Researcher: The target is a DUF4286 family protein from Bacteroidota: MEVKESTANEMLYNVTVSIEPSLEPDWLLWMQTIHIPEVLKTQCFSRCVLSKVNGNEPNECTYSILYWAKDQVALNHYFNTYAEELQQQHKLRYDGNFVAFRTTMDLINTILA
The starting binder is a nanobody: QVQLVESGGGLVRPGGSLRLSCAASGSLPDFGLSGWYRQAPGKQRELVARIWLGGSPYYADSVKGRFTISRDNAKNAVYLQMNSLKPEDTAVYYCNAIDRENPRLEYWGQGTQVTVSS

Folding the sequences together gives this model.
Amino acid sequence: MEVKESTANEMLYNVTVSIEPSLEPDWLLWMQTIHIPEVLKTQCFSRCVLSKVNGNEPNECTYSILYWAKDQVALNHYFNTYAEELQQQHKLRYDGNFVAFRTTMDLINTILA
Amino acid sequence: QVQLVESGGGLVRPGGSLRLSCAASGSLPDFGLSGWYRQAPGKQRELVARIWLGGSPYYADSVKGRFTISRDNAKNAVYLQMNSLKPEDTAVYYCNAIDRENPRLEYWGQGTQVTVSS
Repeated sequence: MEVKESTANEMLYNVTVSIEPSLEPDWLLWMQTIHIPEVLKTQCFSRCVLSKVNGNEPNECTYSILYWAKDQVALNHYFNTYAEELQQQHKLRYDGNFVAFRTTMDLINTILA
Repeated sequence: QVQLVESGGGLVRPGGSLRLSCAASGSLPDFGLSGWYRQAPGKQRELVARIWLGGSPYYADSVKGRFTISRDNAKNAVYLQMNSLKPEDTAVYYCNAIDRENPRLEYWGQGTQVTVSS
């Protein structure tokens, strides 16, 4: 039996963003080239997955930005040290043109095919 | 406890105009996204117009050029000016708003009837 990596201690941090549609190309470029890399540079997260949410409403521009933290300590460090500044950078650029929802989750298991 | 209150509905002849208003009862944080939906008898509720806090609007194709959405940020109020009304615009109109800082906090009004009839 293969020894499973300690991924059971991992935490997930998801940010769901709806962005005003005319800003979507600029927001996607900034997120991928500036903001997400700056979040990863904090070393609190090991990876990020950026996905567009397929919704039911026409002209919907909603995204999931999902980060993996090694454990709760790393996630707490992010929120205590970096989160306010990084969220403010996003807000200063897009205020009035986005809504955001933030969720933390305990990673229970990763099941491979 | 926050509730959205619509006003301005009523009966109007084809070609007429109505102005709908939506305001919060009590204190509300800024809404990040606000809008109007409508539901005609036997039909699904549909998005009519919405406006971001920053003022950028969206309109359904069926109302573009006839309806104008606007927002008074000082009052946390949203308005829908409906011009050139058609019998097909007959519906209950619902105000909707999503909290700027917590989009789980989505608010709906009770609806206001708009009837366009000869």
Where do they meet?

Modeller: With both chains numbered sequentially, the binder's CDR2 loop lays Trp52 against target Ser18 through Pro21, Asn97 and Phe98, and bonds backbone to backbone with target Gly96. CDR3 reaches target Lys91, Asp95 and the strand bearing Ala100 and Phe101. All structures and outcomes here are computed, with none confirmed by experiment.

Researcher: What do Trp52Lys, Leu53Ser and Ser56Arg do in the binder's CDR2?

Modeller: Predicted affinity falls sharply, and no reliable pose emerges. The candidate gives up the broad tryptophan ring, a leucine against target Gly96 and a serine bonded to target Glu20. Lost packing is a plausible cause, but the substitutions cannot be separated.

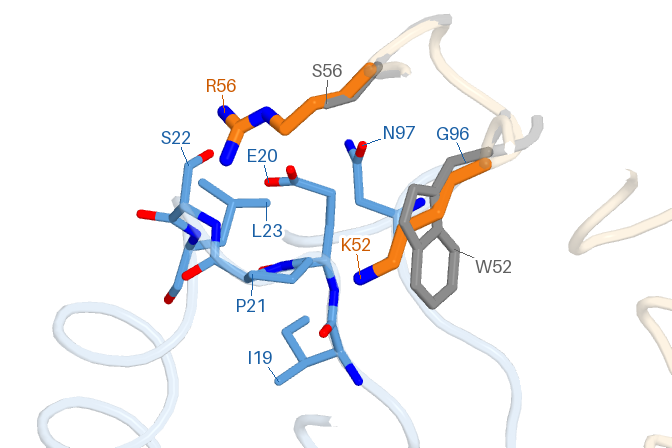
Trp52Lys and Ser56Arg are overlaid on the earlier pose near target Glu20, Pro21 and Asn97, with old side chains gray, new ones orange and target residues blue. Here and below, any dashes link polar atoms that lie close in one sampled model; some don't hold up in repeat predictions, and the text doesn't count them.

Researcher: And Ser56Arg with Arg100Tyr?

Modeller: Computed binding is about unchanged, so the start remains the incumbent. Arg56 forms a salt bridge with target Glu20 and a hydrogen bond with target Ser22. In CDR3, Tyr100 lies against target Lys91 and Phe98, but trades the salt bridge to target Asp95 for a hydrogen bond. Gains and losses may cancel.

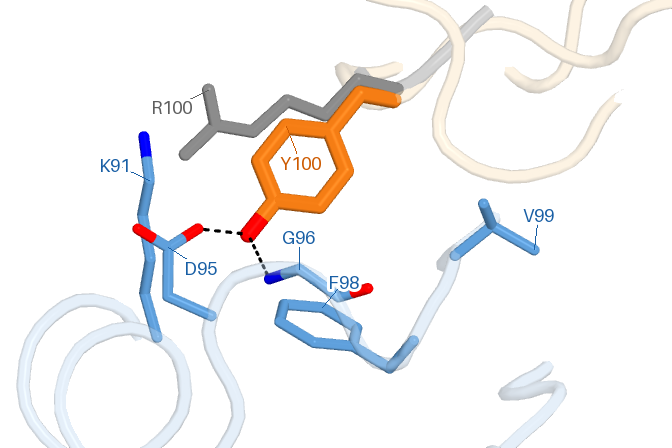
Arg100Tyr is shown beside target Lys91, Asp95 and Phe98.

Researcher: What about Ser56Lys with Arg100Thr?

Modeller: Computed binding goes up, and this becomes the incumbent. Thr100 rests on target Phe98 and bonds to the backbone of target Ala100, while binder Glu101 gains a salt bridge to target Arg102. Lys56 touches target Glu20 without serine's hydrogen bond. Removing a positive charge near target Lys91 may help offset the lost Asp95 bridge.

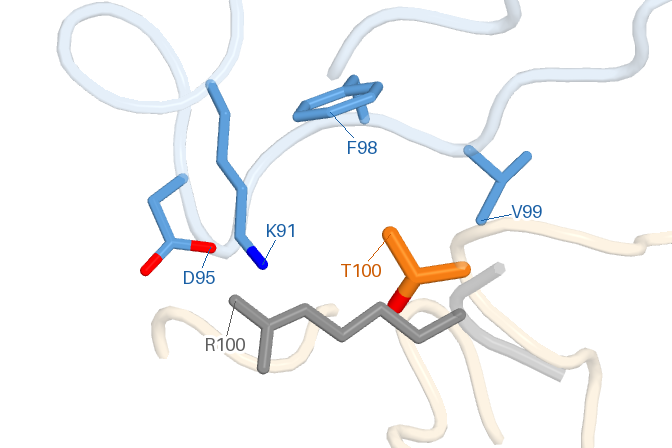
Arg100Thr is shown with target Lys91, Asp95 and Phe98.

Researcher: How do Trp52Leu, Ile98Val and Arg104Phe fare?

Modeller: They are predicted to weaken binding greatly, leaving no trustworthy pose. Ile98 only grazes target Val99 in the incumbent, while Arg104 lies on target Phe101. Leucine probably cannot cover the surface that tryptophan spans, though the blame may be shared.

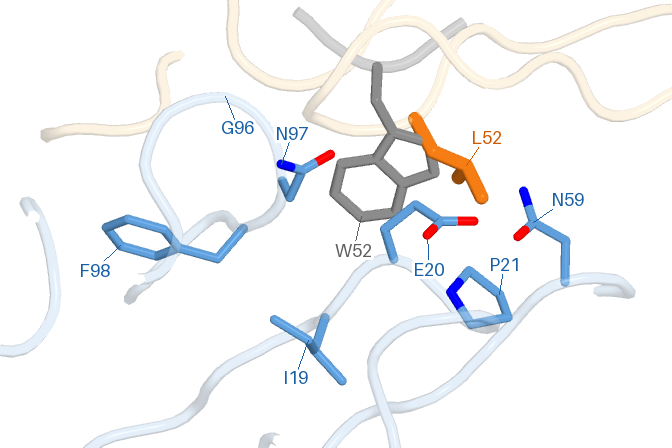
Trp52Leu is overlaid on the earlier pose near target Ile19, Pro21 and Phe98.

Researcher: And Gly54Tyr, Tyr58Ile and Arg104His?

Modeller: Computed binding goes far down, again without a dependable pose. The candidate adds bulk beside target Gly96, removes the ring lying on target Pro58 and Asn59, and alters the partner of target Phe101. Any of these could matter.

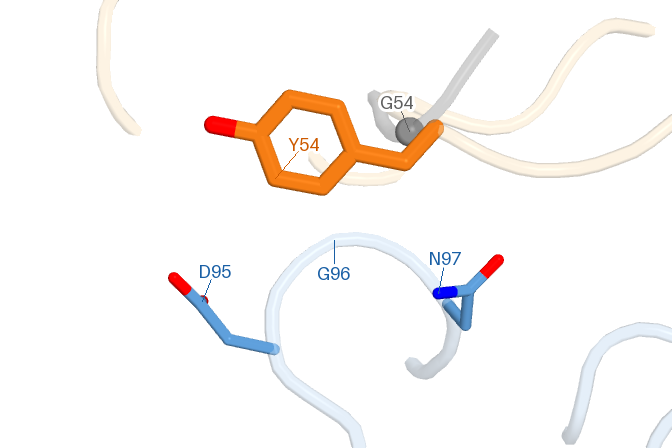
Gly54Tyr is shown near target Asp95, Gly96 and Asn97.

Researcher: What comes of Gly54Ser with Glu101Asp?

Modeller: Predicted affinity rises, and both are kept. Ser54 retains the backbone bond to target Gly96, settles against it and adds a hydrogen bond to target Asn97. The shorter Asp101 loses the bridge to target Arg102, while binder Lys56 gains a bond to target Ser22. A small polar side chain seems to suit this target loop.

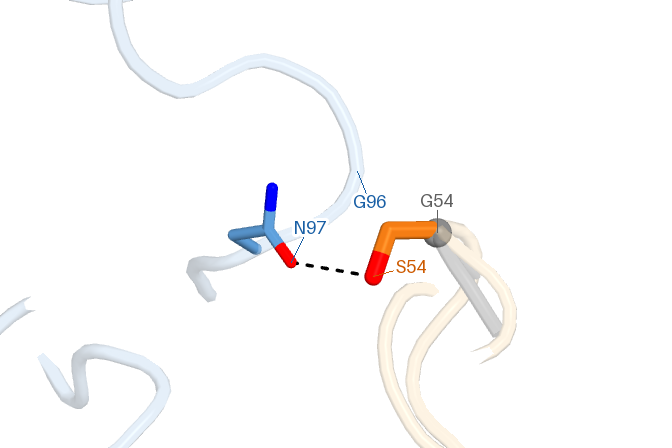
Gly54Ser is shown beside target Gly96 and Asn97.

Researcher: How about Ser54Phe, Tyr58Gln and Asp99Glu?

Modeller: That combination is expected to hurt. Phe54 leans on target Asp95 and Gly96 but cannot supply serine's bond to Asn97. Gln58 swaps packing on target Pro58 and Asn59 for contact with Pro21 and a bond to the Asn59 backbone. Glu99 stays peripheral, and binder Lys56 loses target Glu20 and Ser22.

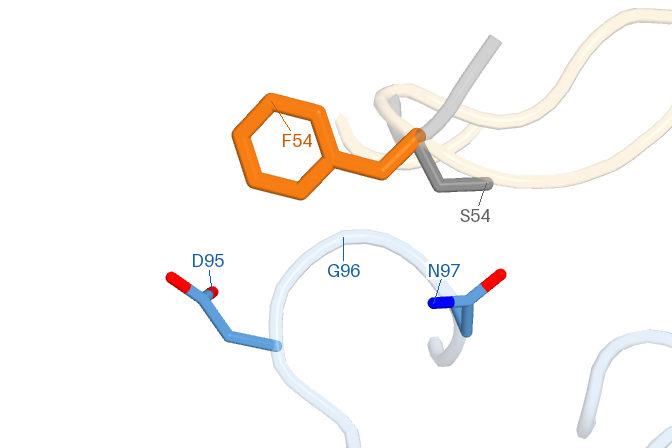
Ser54Phe is shown with target Asp95, Gly96 and Asn97.

Researcher: And Gly32Asp in CDR1, with Tyr58Met?

Modeller: Predicted affinity falls. Asp32 brings a negative charge close to target Asp95, which probably repels it. Met58 touches target Pro21 and Asn59 but leaves Pro58, and binder Thr100 loses its backbone bond to target Ala100.

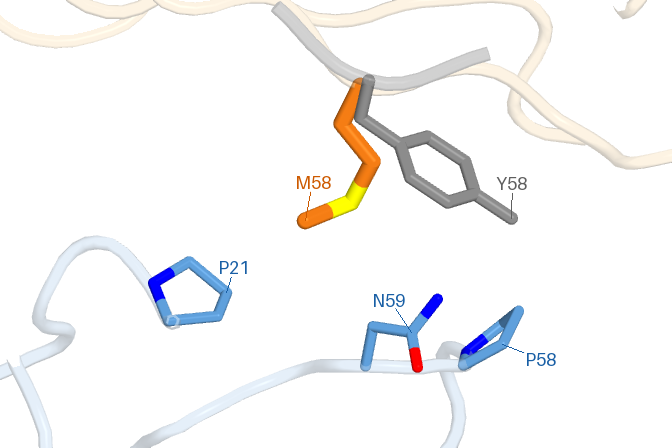
Tyr58Met is shown among target Pro21, Pro58 and Asn59.

Researcher: What does Leu33Ile do alone?

Modeller: It is predicted to strengthen binding and joins the incumbent. Leucine at this CDR1 position only brushes target Val99, whereas isoleucine sits against it. The two are equal in size, so branching nearer the backbone probably fits this hydrophobic spot on the strand better.

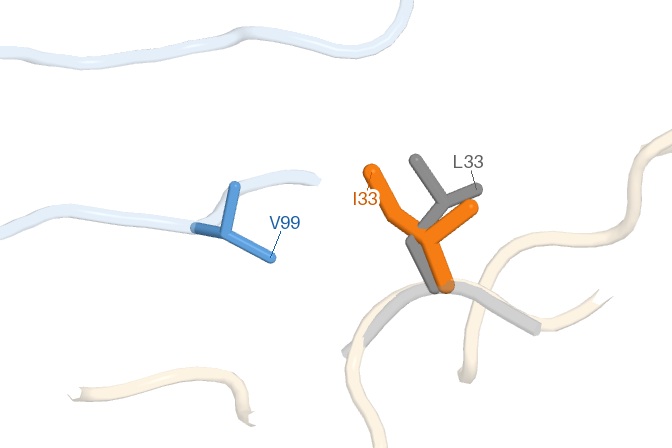
Leu33Ile is shown next to target Val99.

Researcher: What about Ile33Val, Arg50Leu and Asp99Asn?

Modeller: Computed binding drops steeply. The smaller Val33 scarcely reaches target Val99, and Leu50 in CDR2 cannot make arginine's hydrogen bond to the backbone of target Asn59. Binder position 99 has little contact either way, so the first two look the likelier causes.

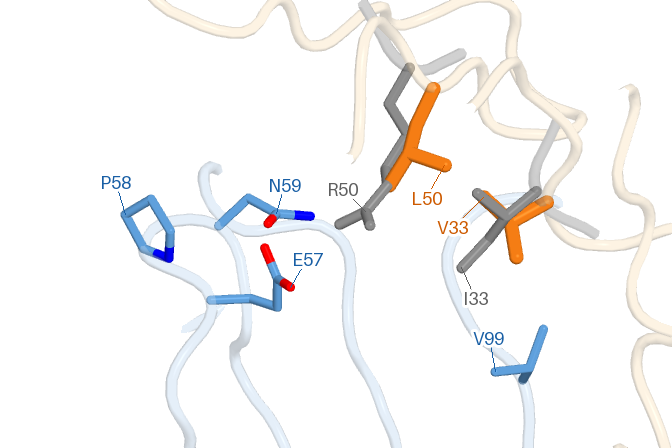
Arg50Leu and Ile33Val are shown with target Pro58, Asn59 and Val99.

Researcher: And Ser54Gly with Tyr58Asp?

Modeller: The pair is expected to hurt badly. Gly54 keeps the backbone bond to target Gly96 but gives up the packing there and the bond to target Asn97. Asp58 hardly meets target Asn59, where tyrosine rests. Both substitutions thin out the CDR2 contact.

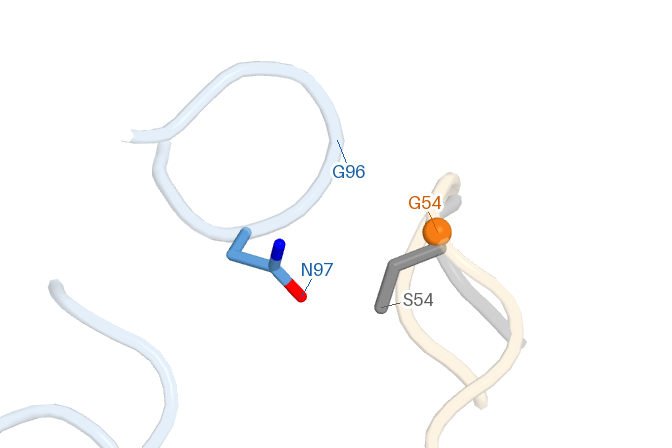
Ser54Gly is shown beside target Gly96 and Asn97.

Researcher: How do Leu53Phe, Thr100Ser and Arg104Leu fare?

Modeller: Computed binding goes down. Phe53 still holds target Gly96, Ser100 still bonds to the backbone of target Ala100, and Leu104 still lies on target Phe101. The contacts do not explain this loss.

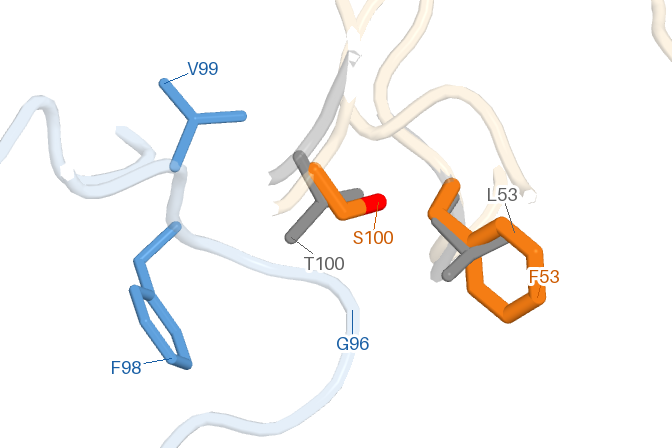
Thr100Ser and Leu53Phe are shown with target Gly96, Phe98 and Val99.

Researcher: What comes of Ser34Val, Asp99Arg and Asn102Asp?

Modeller: Together they are expected to help, and all are carried forward. Binder position 34 has no stable target contact before or after, Arg99 skims target Val99 as aspartate does, and Asp102 just grazes target Ala100 and now Phe101. An effect on loop shape is possible, but the contacts show no clear cause.

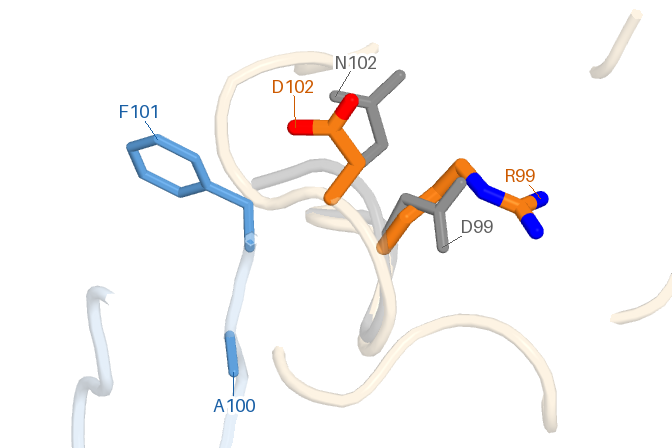
Asn102Asp and Asp99Arg are shown with target Ala100 and Phe101.

Researcher: And Leu53Arg with Lys56Arg?

Modeller: Predicted affinity holds about level, so the incumbent stays. Arg53 keeps its hold on target Gly96 and adds a salt bridge to target Asp95. Arg56 bridges to target Glu20 and bonds to target Ser22. Such charge pairs may only repay the cost of shedding water and fixing long side chains in place.

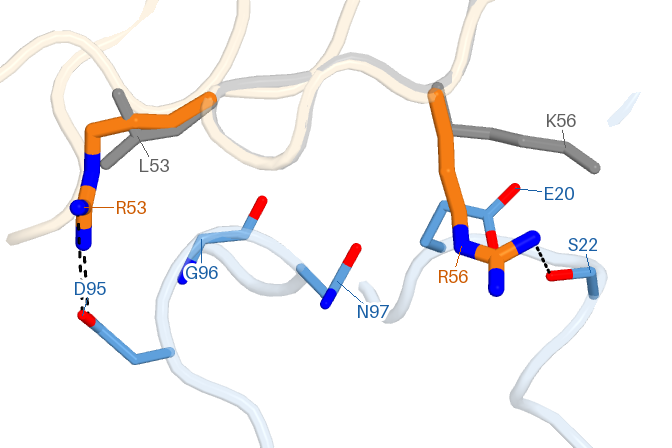
Lys56Arg and Leu53Arg are shown with target Glu20, Ser22 and Asp95.

Researcher: What about Ser54Tyr with Arg104Val?

Modeller: Predicted affinity falls a long way. Tyr54 lies against target Asp95 and Gly96 without the bond to Asn97, and the short Val104 no longer reaches target Phe101. Binder Trp52 also loses target Pro21, and binder Lys56 loses target Glu20, suggesting a shifted interface.

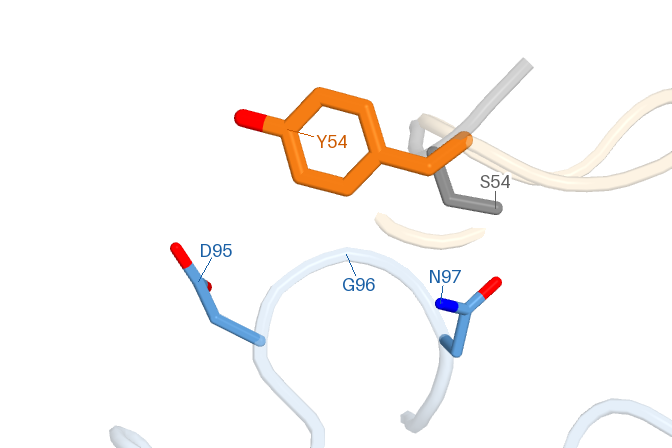
Ser54Tyr is shown near target Asp95, Gly96 and Asn97.

Researcher: What does Gly32Val do alone?

Modeller: It is predicted to weaken binding. Val32 presses on target Gly96, Phe98 and Val99, a patch glycine hardly touches, but binder Pro103 loses target Ala100. As with aspartate here, a CDR3 contact with Ala100 disappears, so a side chain may nudge that loop out of place.

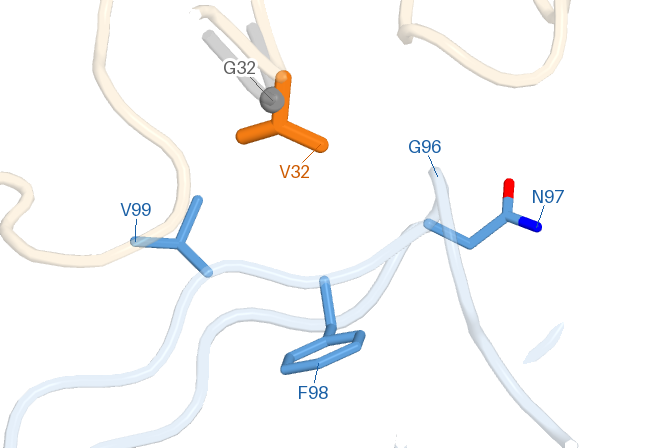
Gly32Val is shown beside target Gly96, Phe98 and Val99.

Researcher: How about Leu53Pro, Tyr58Phe and Ile98Leu?

Modeller: Computed binding goes down sharply. Proline has no backbone amide hydrogen, which probably explains why Pro53 loses the bond to target Gly96. Phe58 keeps target Asn59 but leaves Pro58, and Leu98 loses a faint contact with target Val99.

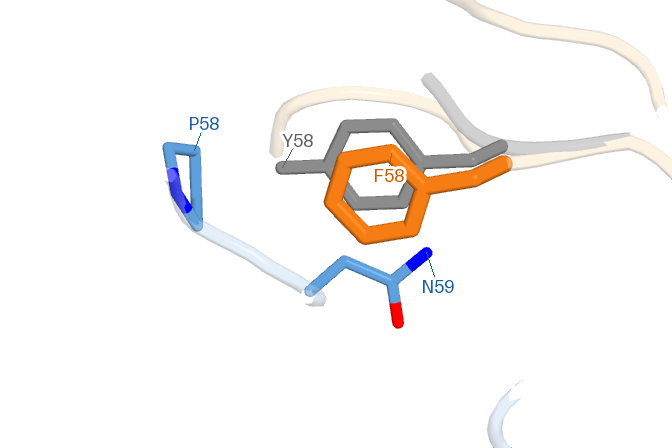
Tyr58Phe is shown with target Pro58 and Asn59.

Researcher: And Arg50Tyr with Pro103Val?

Modeller: They are expected to hurt greatly. Tyr50 loses the bond to the backbone of target Asn59 and finds no lasting partner. Val103 keeps proline's packing along target Val99 to Phe101 and adds a backbone bond to Ala100. That points toward the missing arginine, although proline's rigidity may also count.

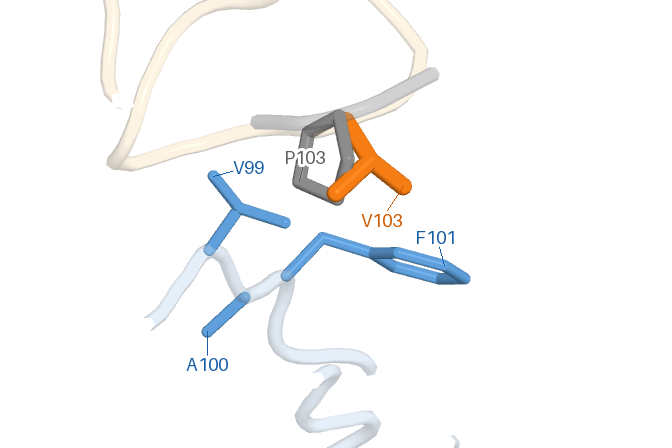
Pro103Val is shown along target Val99, Ala100 and Phe101.

Researcher: Which design is best overall?

Modeller: The incumbent with Leu33Ile, Ser34Val, Gly54Ser, Ser56Lys, Asp99Arg, Arg100Thr, Glu101Asp and Asn102Asp has a confidently modelled interface and predicted binding far above the start: QVQLVESGGGLVRPGGSLRLSCAASGSLPDFGIVGWYRQAPGKQRELVARIWLSGKPYYADSVKGRFTISRDNAKNAVYLQMNSLKPEDTAVYYCNAIRTDDPRLEYWGQGTQVTVSS

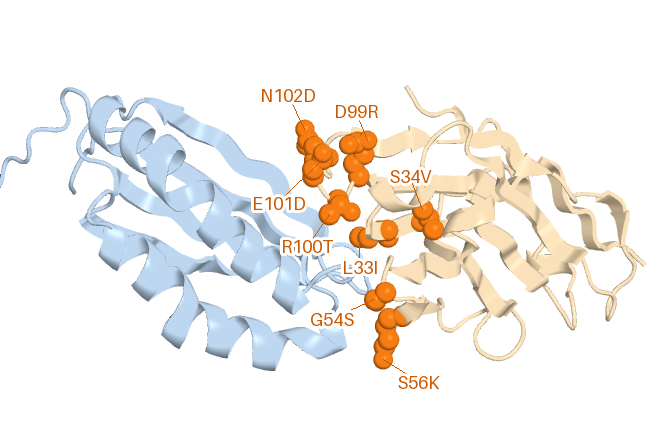
The final complex shows the target in pale blue and the binder in pale orange, with side chains that differ from the start as orange spheres.

Researcher: What does this target want from a binder?

Modeller: In CDR2, the predictions favor a broad aromatic Trp52 across target Ile19 to Pro21, Asn97 and Phe98, backbone bonds from binder positions 53 and 54 to target Gly96, and a small polar Ser54 reaching target Asn97. They also favor Arg50 bonding to target Asn59 and Tyr58 covering target Pro58 and Asn59. Along the target's Val99 to Phe101 strand, they prefer packing from binder Ile33, Pro103 and Arg104, with a backbone bond from Thr100.

They disfavor valine or aspartate at binder position 32, aromatic rings at 54, proline at 53, and replacing Arg50, Trp52, Tyr58 or Arg104. Extra salt bridges to target Glu20 and Asp95 bring no evident predicted gain. Only Leu33Ile and Gly32Val appear alone, so the other preferences are inferred from combined substitutions.